# Reviewing nanobody changes against RlpA

The target is bacterial RlpA, a probable endolytic peptidoglycan transglycosylase, possibly represented here by a single domain.

Target sequence: MNNITDPRSLQIGQTLRIPKPQALEKAEVVASWYGQYHHGRPMANGEPFDMHGPTIAHKEIPLGTRVLLKNPATGEQATATVTDRGPYIKGRDVDLSYQLAQQLSLDKQGVGNLIMQVL

Starting nanobody: QVQLVESGGGLVQAGGSLRLSCAASGRTSGILVMGWFRQAPGKEREFVAVVNWSDGDTDYAHSVKGRFTISRDNAKNTVYLQMNSLKPEDTAVYYCAVIIEVRGGGHQTYWGQGTQVTVSS

Predicted structure:
Amino acid sequence: MNNITDPRSLQIGQTLRIPKPQALEKAEVVASWYGQYHHGRPMANGEPFDMHGPTIAHKEIPLGTRVLLKNPATGEQATATVTDRGPYIKGRDVDLSYQLAQQLSLDKQGVGNLIMQVL
Amino acid sequence: QVQLVESGGGLVQAGGSLRLSCAASGRTSGILVMGWFRQAPGKEREFVAVVNWSDGDTDYAHSVKGRFTISRDNAKNTVYLQMNSLKPEDTAVYYCAVIIEVRGGGHQTYWGQGTQVTVSS
């Protein structure tokens, strides 16, 4: 029970006991990418897809959500925004823009594993 | 360079059935998935159903599960959507889609031009 006599005292106690934000939790994802054919076509958020922008597609994460992506094999990282829906390919969890695939060294192999953190 | 030809749309009374078909032609090697999406006026395009091309596994939007059945004929590169117990809220343009793996490791989705399904009350 909170016996509050000094708001600053309560604030200090609460800060020390608060766990890290949920945005730091990590998930392994299977990523692929989409590019030139899709460039300029509408994404689920209503904006045209820019294959050179830092965007991803996901089936369920709310549009506008920011994520951190890490390639555990290379150590490369990138920040992205969820702007689109899909992929609908079995076993795939996210689709990267071409720029993100290049930044994360997935553009040549096409499919790879990343660590994703919602920010 | 893939063409999709949809057919089977039309006007039907609520409770009725329609069967859509979609044949893919052109450079069809590397098909990963075929399926159906739909878009009602003023709404975003939404997922309806897909079939994984290699093993035939299917997935459905919650709103159509139990009423719609997707199936395939691999030899004809054709996907079908059997729509039963149709409701007015199923009224939409239905789009066939095919997802193909491309050289260089990415994938591309090709869309048909759409077929209108209208369910009258």

The site combines an aromatic stretch of the target, Trp33 to His38, with a loop bearing Tyr88, Ile89 and Lys90. All structures, gains, losses and neutral effects are computational estimates, not measurements. Each mutant changes binder residues in the template, the best design so far, which stays in place until a mutant improves on it.

## D57G and T109V

Asp57 forms a salt bridge with target Lys90, and Thr109 a backbone hydrogen bond to target His38. For this mutant, we'd expect binding to be weaker than the template's. No reliable pose emerges, though losing the charge pair may contribute.

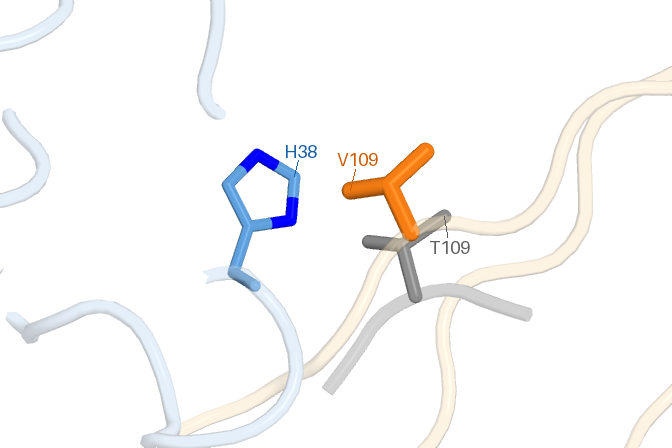
T109V beside target His38, with the old side chain gray, the new one orange and the target blue. The close-ups each come from a single predicted structure, whose polar contacts are dashed; the text follows the consensus of the predictions, so the two can differ.

## D57S and I99H

Asp57 pairs with target Lys90, while Ile99 rests against target Tyr88 and Ile89. Predicted binding strength shrinks sharply. The binder cannot be placed with confidence; polar histidine may be a poor match for that hydrophobic patch.

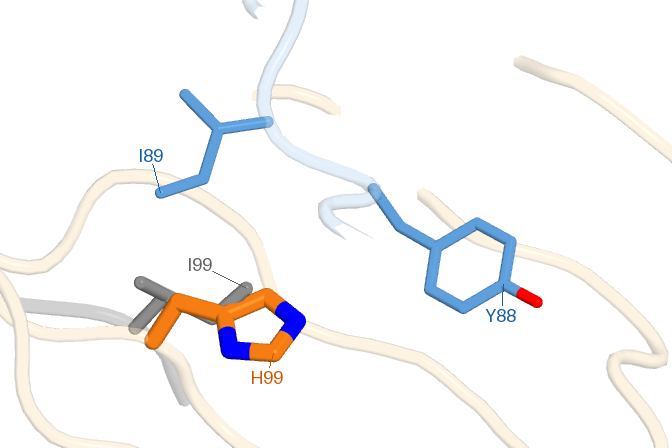
I99H with target Tyr88 and Ile89.

## N52E and H107Y

Asn52 touches target Lys90. His107 hydrogen-bonds to target Ser32 and Asp95, pairs backbones with Trp33 and lies against Ile89 and Asp95. These changes leave the modelled hold far looser, with no dependable pose. Tyrosine may not fit histidine's polar niche.

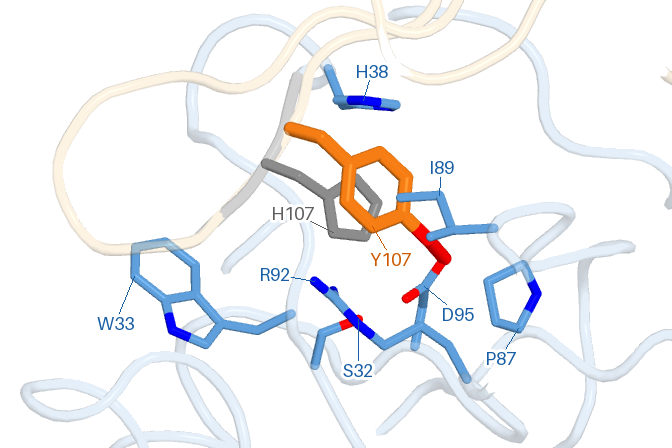
H107Y among target Ser32, Trp33, Ile89 and Asp95.

## D57N and I99V

Asp57 supplies a charge opposite target Lys90, and Ile99 meets target Tyr88 and Ile89. We'd expect much weaker binding than the template's. The geometry is uncertain, but these conservative changes remove both a charge and a methyl group, and either could matter.

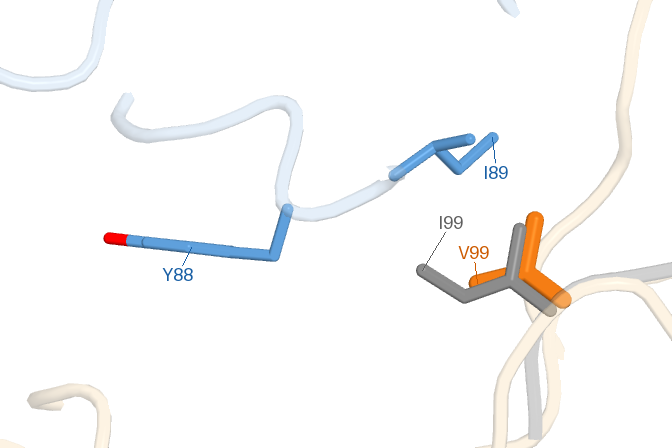
I99V beside target Tyr88 and Ile89.

## D57E and T109K

Asp57 bridges to target Lys90, and Thr109 has its backbone bond to target His38. Computed binding strength shrinks. Both interactions survive, and binder His107 and Gln108 gain contact with target Gly35, but binder Ile99 loses target Tyr88. That lost packing may outweigh the gains.

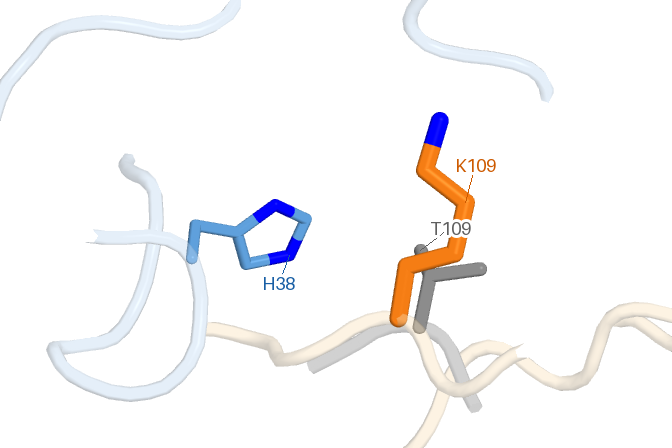
T109K next to target His38.

## I99V and T109D

Ile99 sits against target Tyr88 and Ile89, and Thr109 bonds to target His38. The pair leaves the predicted hold far looser. No trustworthy pose results; valine's presence in another large loss casts suspicion on it without clearing the aspartate.

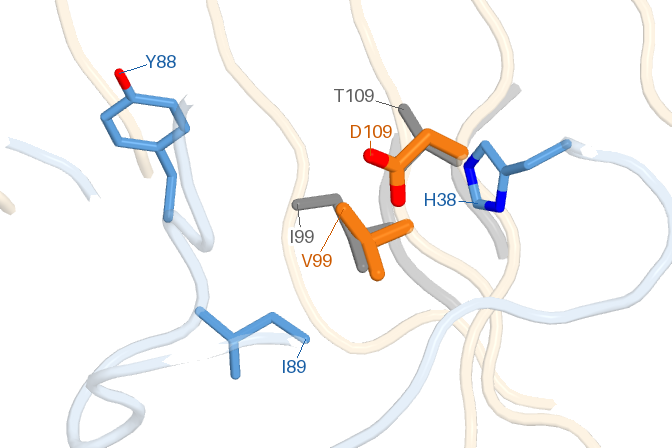
T109D and I99V with target His38, Tyr88 and Ile89.

## H107N and Q108M

His107 bonds to target Ser32, Trp33 and Asp95, while Gln108 leans on target Tyr37. We'd expect this mutant to bind more weakly than the template. Its placement is unresolved, but disruption of the histidine's network is a plausible cause.

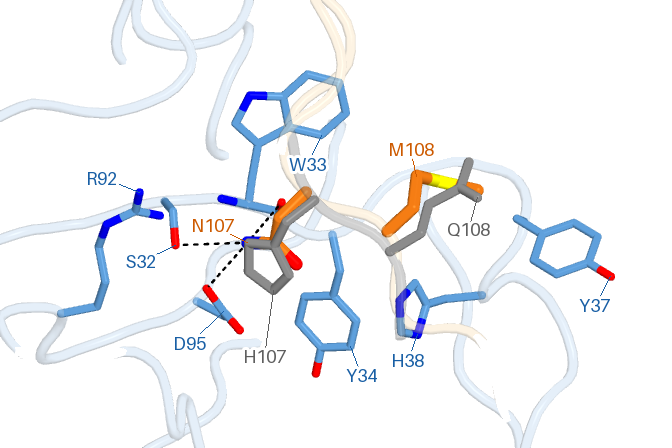
H107N and Q108M near target Ser32, Trp33, Tyr37 and Asp95.

## G106F and T109Y

Gly106 only grazes target Trp33, and Thr109 bonds to target His38. Predicted binding strength persists at about the template's level, so neither change is kept.

Phe106 lies against target Trp33 and Tyr34. Tyr109 retains the backbone bond, packs against target His38 and Tyr88, and hydrogen-bonds to the latter's backbone. Binder Gly105 pairs backbones with target Trp33, while binder His107 loses its packing against target Asp95. The contacts alone do not explain why so many additions bring no gain.

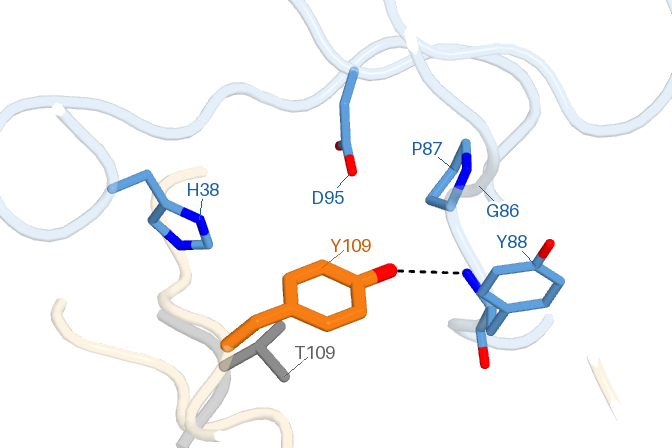
T109Y with target His38, Pro87 and Tyr88.

## N52E and V102I

Asn52 touches target Lys90, while Val102 has no lasting contact. These changes leave the modelled hold tighter, and this mutant becomes the template.

Glu52 lies along target Lys90 and hydrogen-bonds to its backbone, and Ile102 reaches target Trp33. Binder His107 gains a backbone bond with target Gly35, though binder Leu32 leaves target Ile89. An acid near lysine and a larger hydrophobe against tryptophan could both help. N52E's presence here points to H107Y as the likelier problem in their earlier pairing.

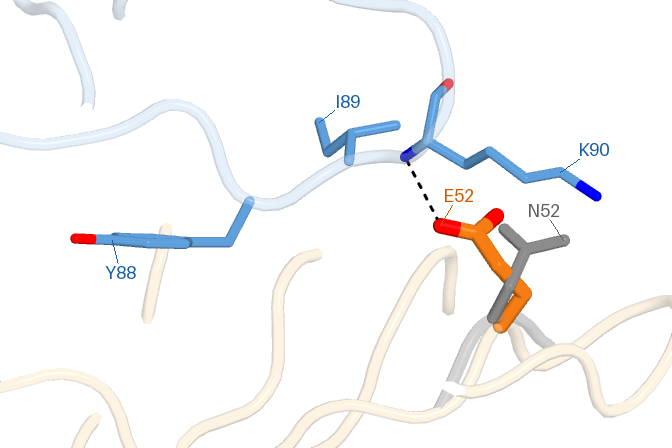
N52E beside target Tyr88, Ile89 and Lys90.

## D57S and G105F

Asp57 packs and pairs with target Lys90; Gly105 has a backbone bond to target Arg92. We'd expect binding on par with the template's, and the template stays.

The pose shifts. Ser57 hydrogen-bonds to target Lys90, and Phe105 only brushes target Trp33, Gly35 and Gln36. Binder Leu32 regains target Ile89, and binder Glu101 forms a salt bridge with target Arg92. Binder Ile102 and Gly104 lose contacts with target Trp33 and Gly110, respectively. These trades may cancel.

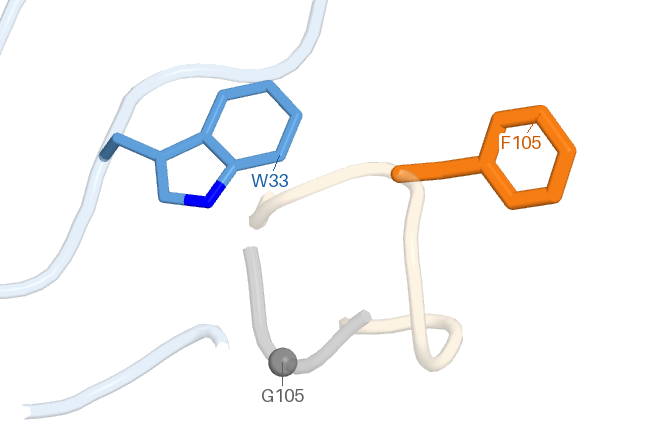
G105F near target Trp33, with the old binder laid onto the new pose.

## D55F and R103I

Asp55 forms a salt bridge with target Lys90, and Arg103 skims target Trp33. Computed binding strength shrinks greatly. There is no reliable pose to inspect, but replacing the lysine's acidic partner with a nonpolar ring seems the likelier cost.

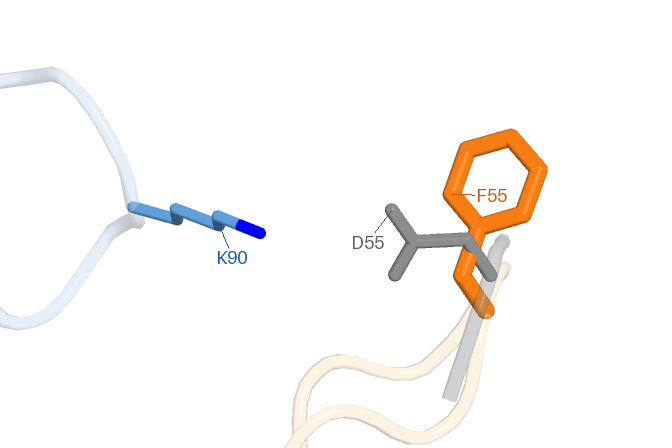
D55F beside target Lys90.

## V33D and G105K

Val33 rests on target Ile89, and Gly105 bonds to target Arg92. The changes leave the predicted hold far looser, with the binder's position uncertain. Aspartate against a hydrophobe, or lysine near an arginine, could be responsible.

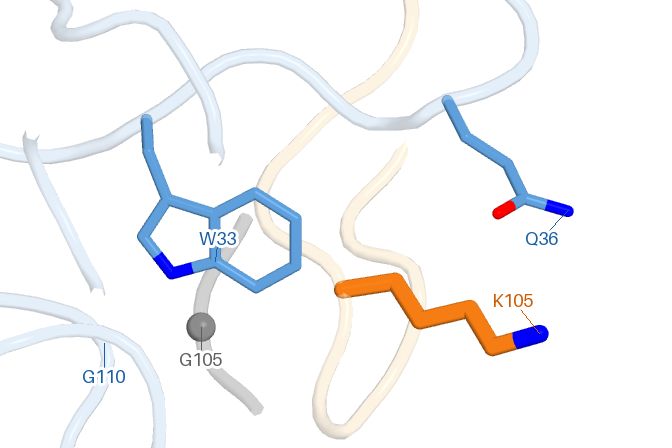
G105K near target Trp33, Gln36 and Gly110, with the mutant laid onto the template's pose.

## G106K and T109Y

Gly106 lightly touches target Trp33, and Thr109 bonds to target His38. We'd expect far weaker binding than the template's. No convincing pose emerges. T109Y is tolerated alongside G106F in the starting design, making lysine the stronger suspect, although the templates differ.

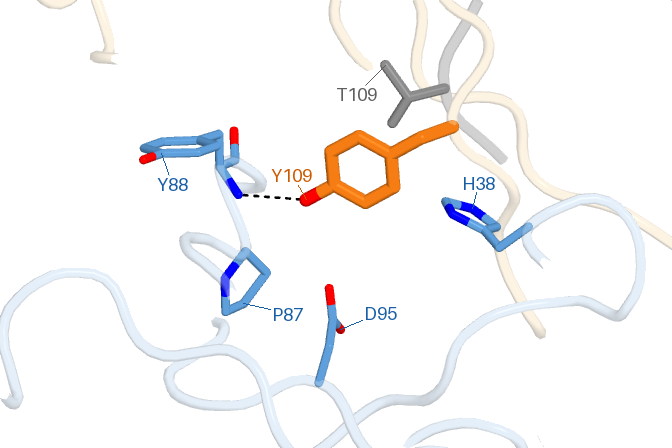
T109Y among target His38, Pro87, Tyr88 and Asp95.

## R103G and Y110H

Arg103 scarcely meets target Trp33, while Tyr110 lies against target Tyr37. Predicted binding strength grows, and both changes enter the template.

His110 keeps the packing and adds a hydrogen bond to target Tyr37; Gly103 has no stable contact. Binder Ile102 loses target Trp33, and binder His107 its bond to target Gly35. The gain may come from the new hydrogen bond, from shedding a little-used arginine, or both.

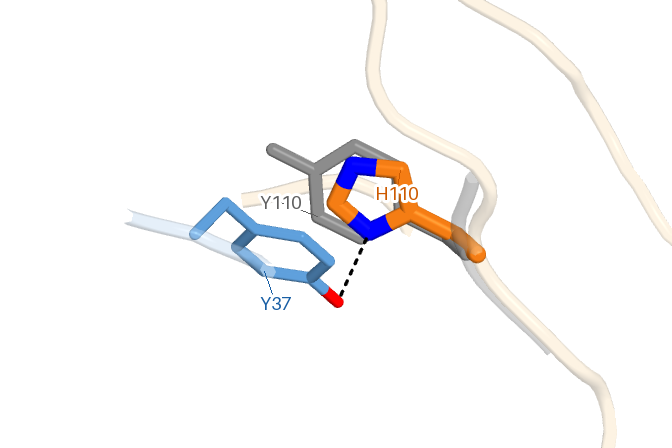
Y110H against target Tyr37.

## V50A and G106K

Val50 and Gly106 make only glancing contact with target Tyr88 and Trp33, respectively. This pair leaves the modelled hold much looser. The pose is unresolved, but another large loss with G106K suggests that lysine is poorly accommodated there.

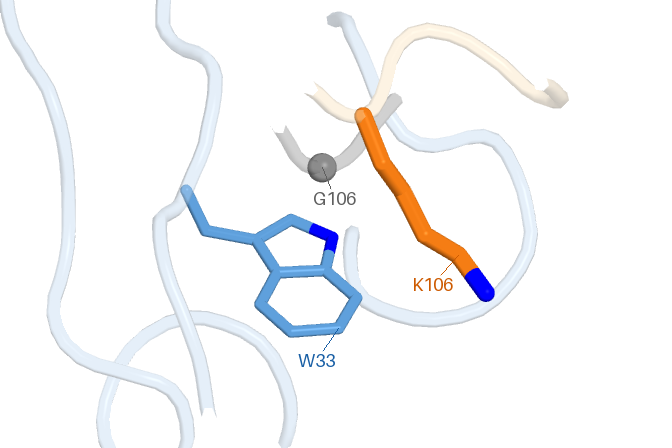
G106K beside target Trp33.

## G104N and Q108H

Gly104 brushes target Trp33, Asp107 and Lys108, and Gln108 leans on target Tyr37. We'd expect stronger binding than the template's, and both changes are kept.

Asn104 makes a backbone hydrogen bond to target Trp33 and rests against target Lys108. His108 packs against target Gly35 and Tyr37 and bonds to the backbones of Gln36 and Tyr37. Binder Ile102 regains target Trp33, while binder Gly105 and His107 pair backbones with target Trp33 and Gly35, respectively. Together, the changes may seat the binder's CDR3 loop more closely along this stretch.

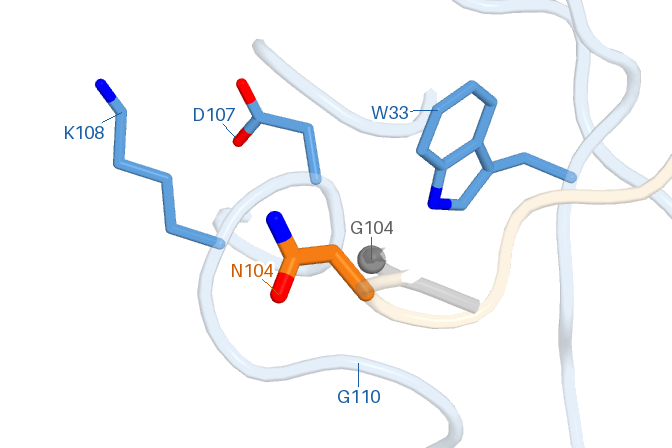
G104N among target Trp33, Asp107, Lys108 and Gly110.

## N52E, V102I, R103G, G104N, Q108H and Y110H combined

This last template is the best design overall, predicted to bind far more strongly than the start, with a confidently modelled interface.

Final nanobody: QVQLVESGGGLVQAGGSLRLSCAASGRTSGILVMGWFRQAPGKEREFVAVVEWSDGDTDYAHSVKGRFTISRDNAKNTVYLQMNSLKPEDTAVYYCAVIIEIGNGGHHTHWGQGTQVTVSS

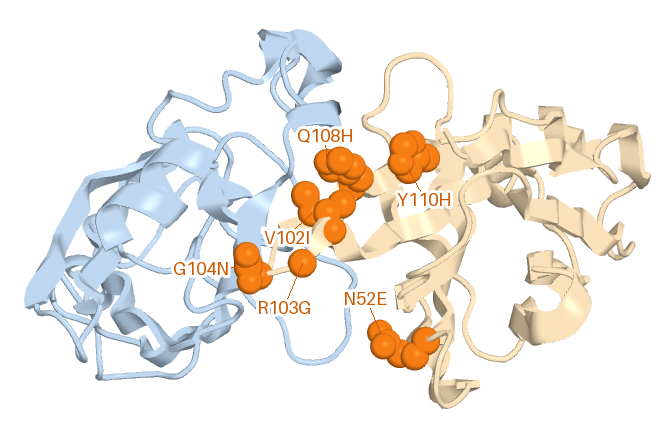
The final complex, with the target pale blue, the binder pale orange and side chains that differ from the start as orange spheres.

## What this target wants

The predictions favor hydrophobic cover for target Tyr88 and Ile89, supplied by binder Val33, Phe37, Phe47 and Ile99. Around target Lys90 they favor acids at binder positions 52, 55 and 57, although Ser57 is tolerated alongside G105F.

Along target Trp33 to His38, they favor a CDR3 that makes backbone hydrogen bonds, with binder Ile102 and Asn104 at target Trp33. Histidine, able both to pack and to hydrogen-bond, suits binder position 107 against target Asp95, and positions 108 and 110 against target Tyr37.

Because the changes come in pairs, individual effects remain inferences. With that caution, the predictions argue against replacing binder Ile99, His107 or Asp55, and against placing lysine at 105 or 106, aspartate at 33, or either charge at 109. Aromatic bulk at binder positions 105, 106 and 109 brings no predicted gain in the combinations tried.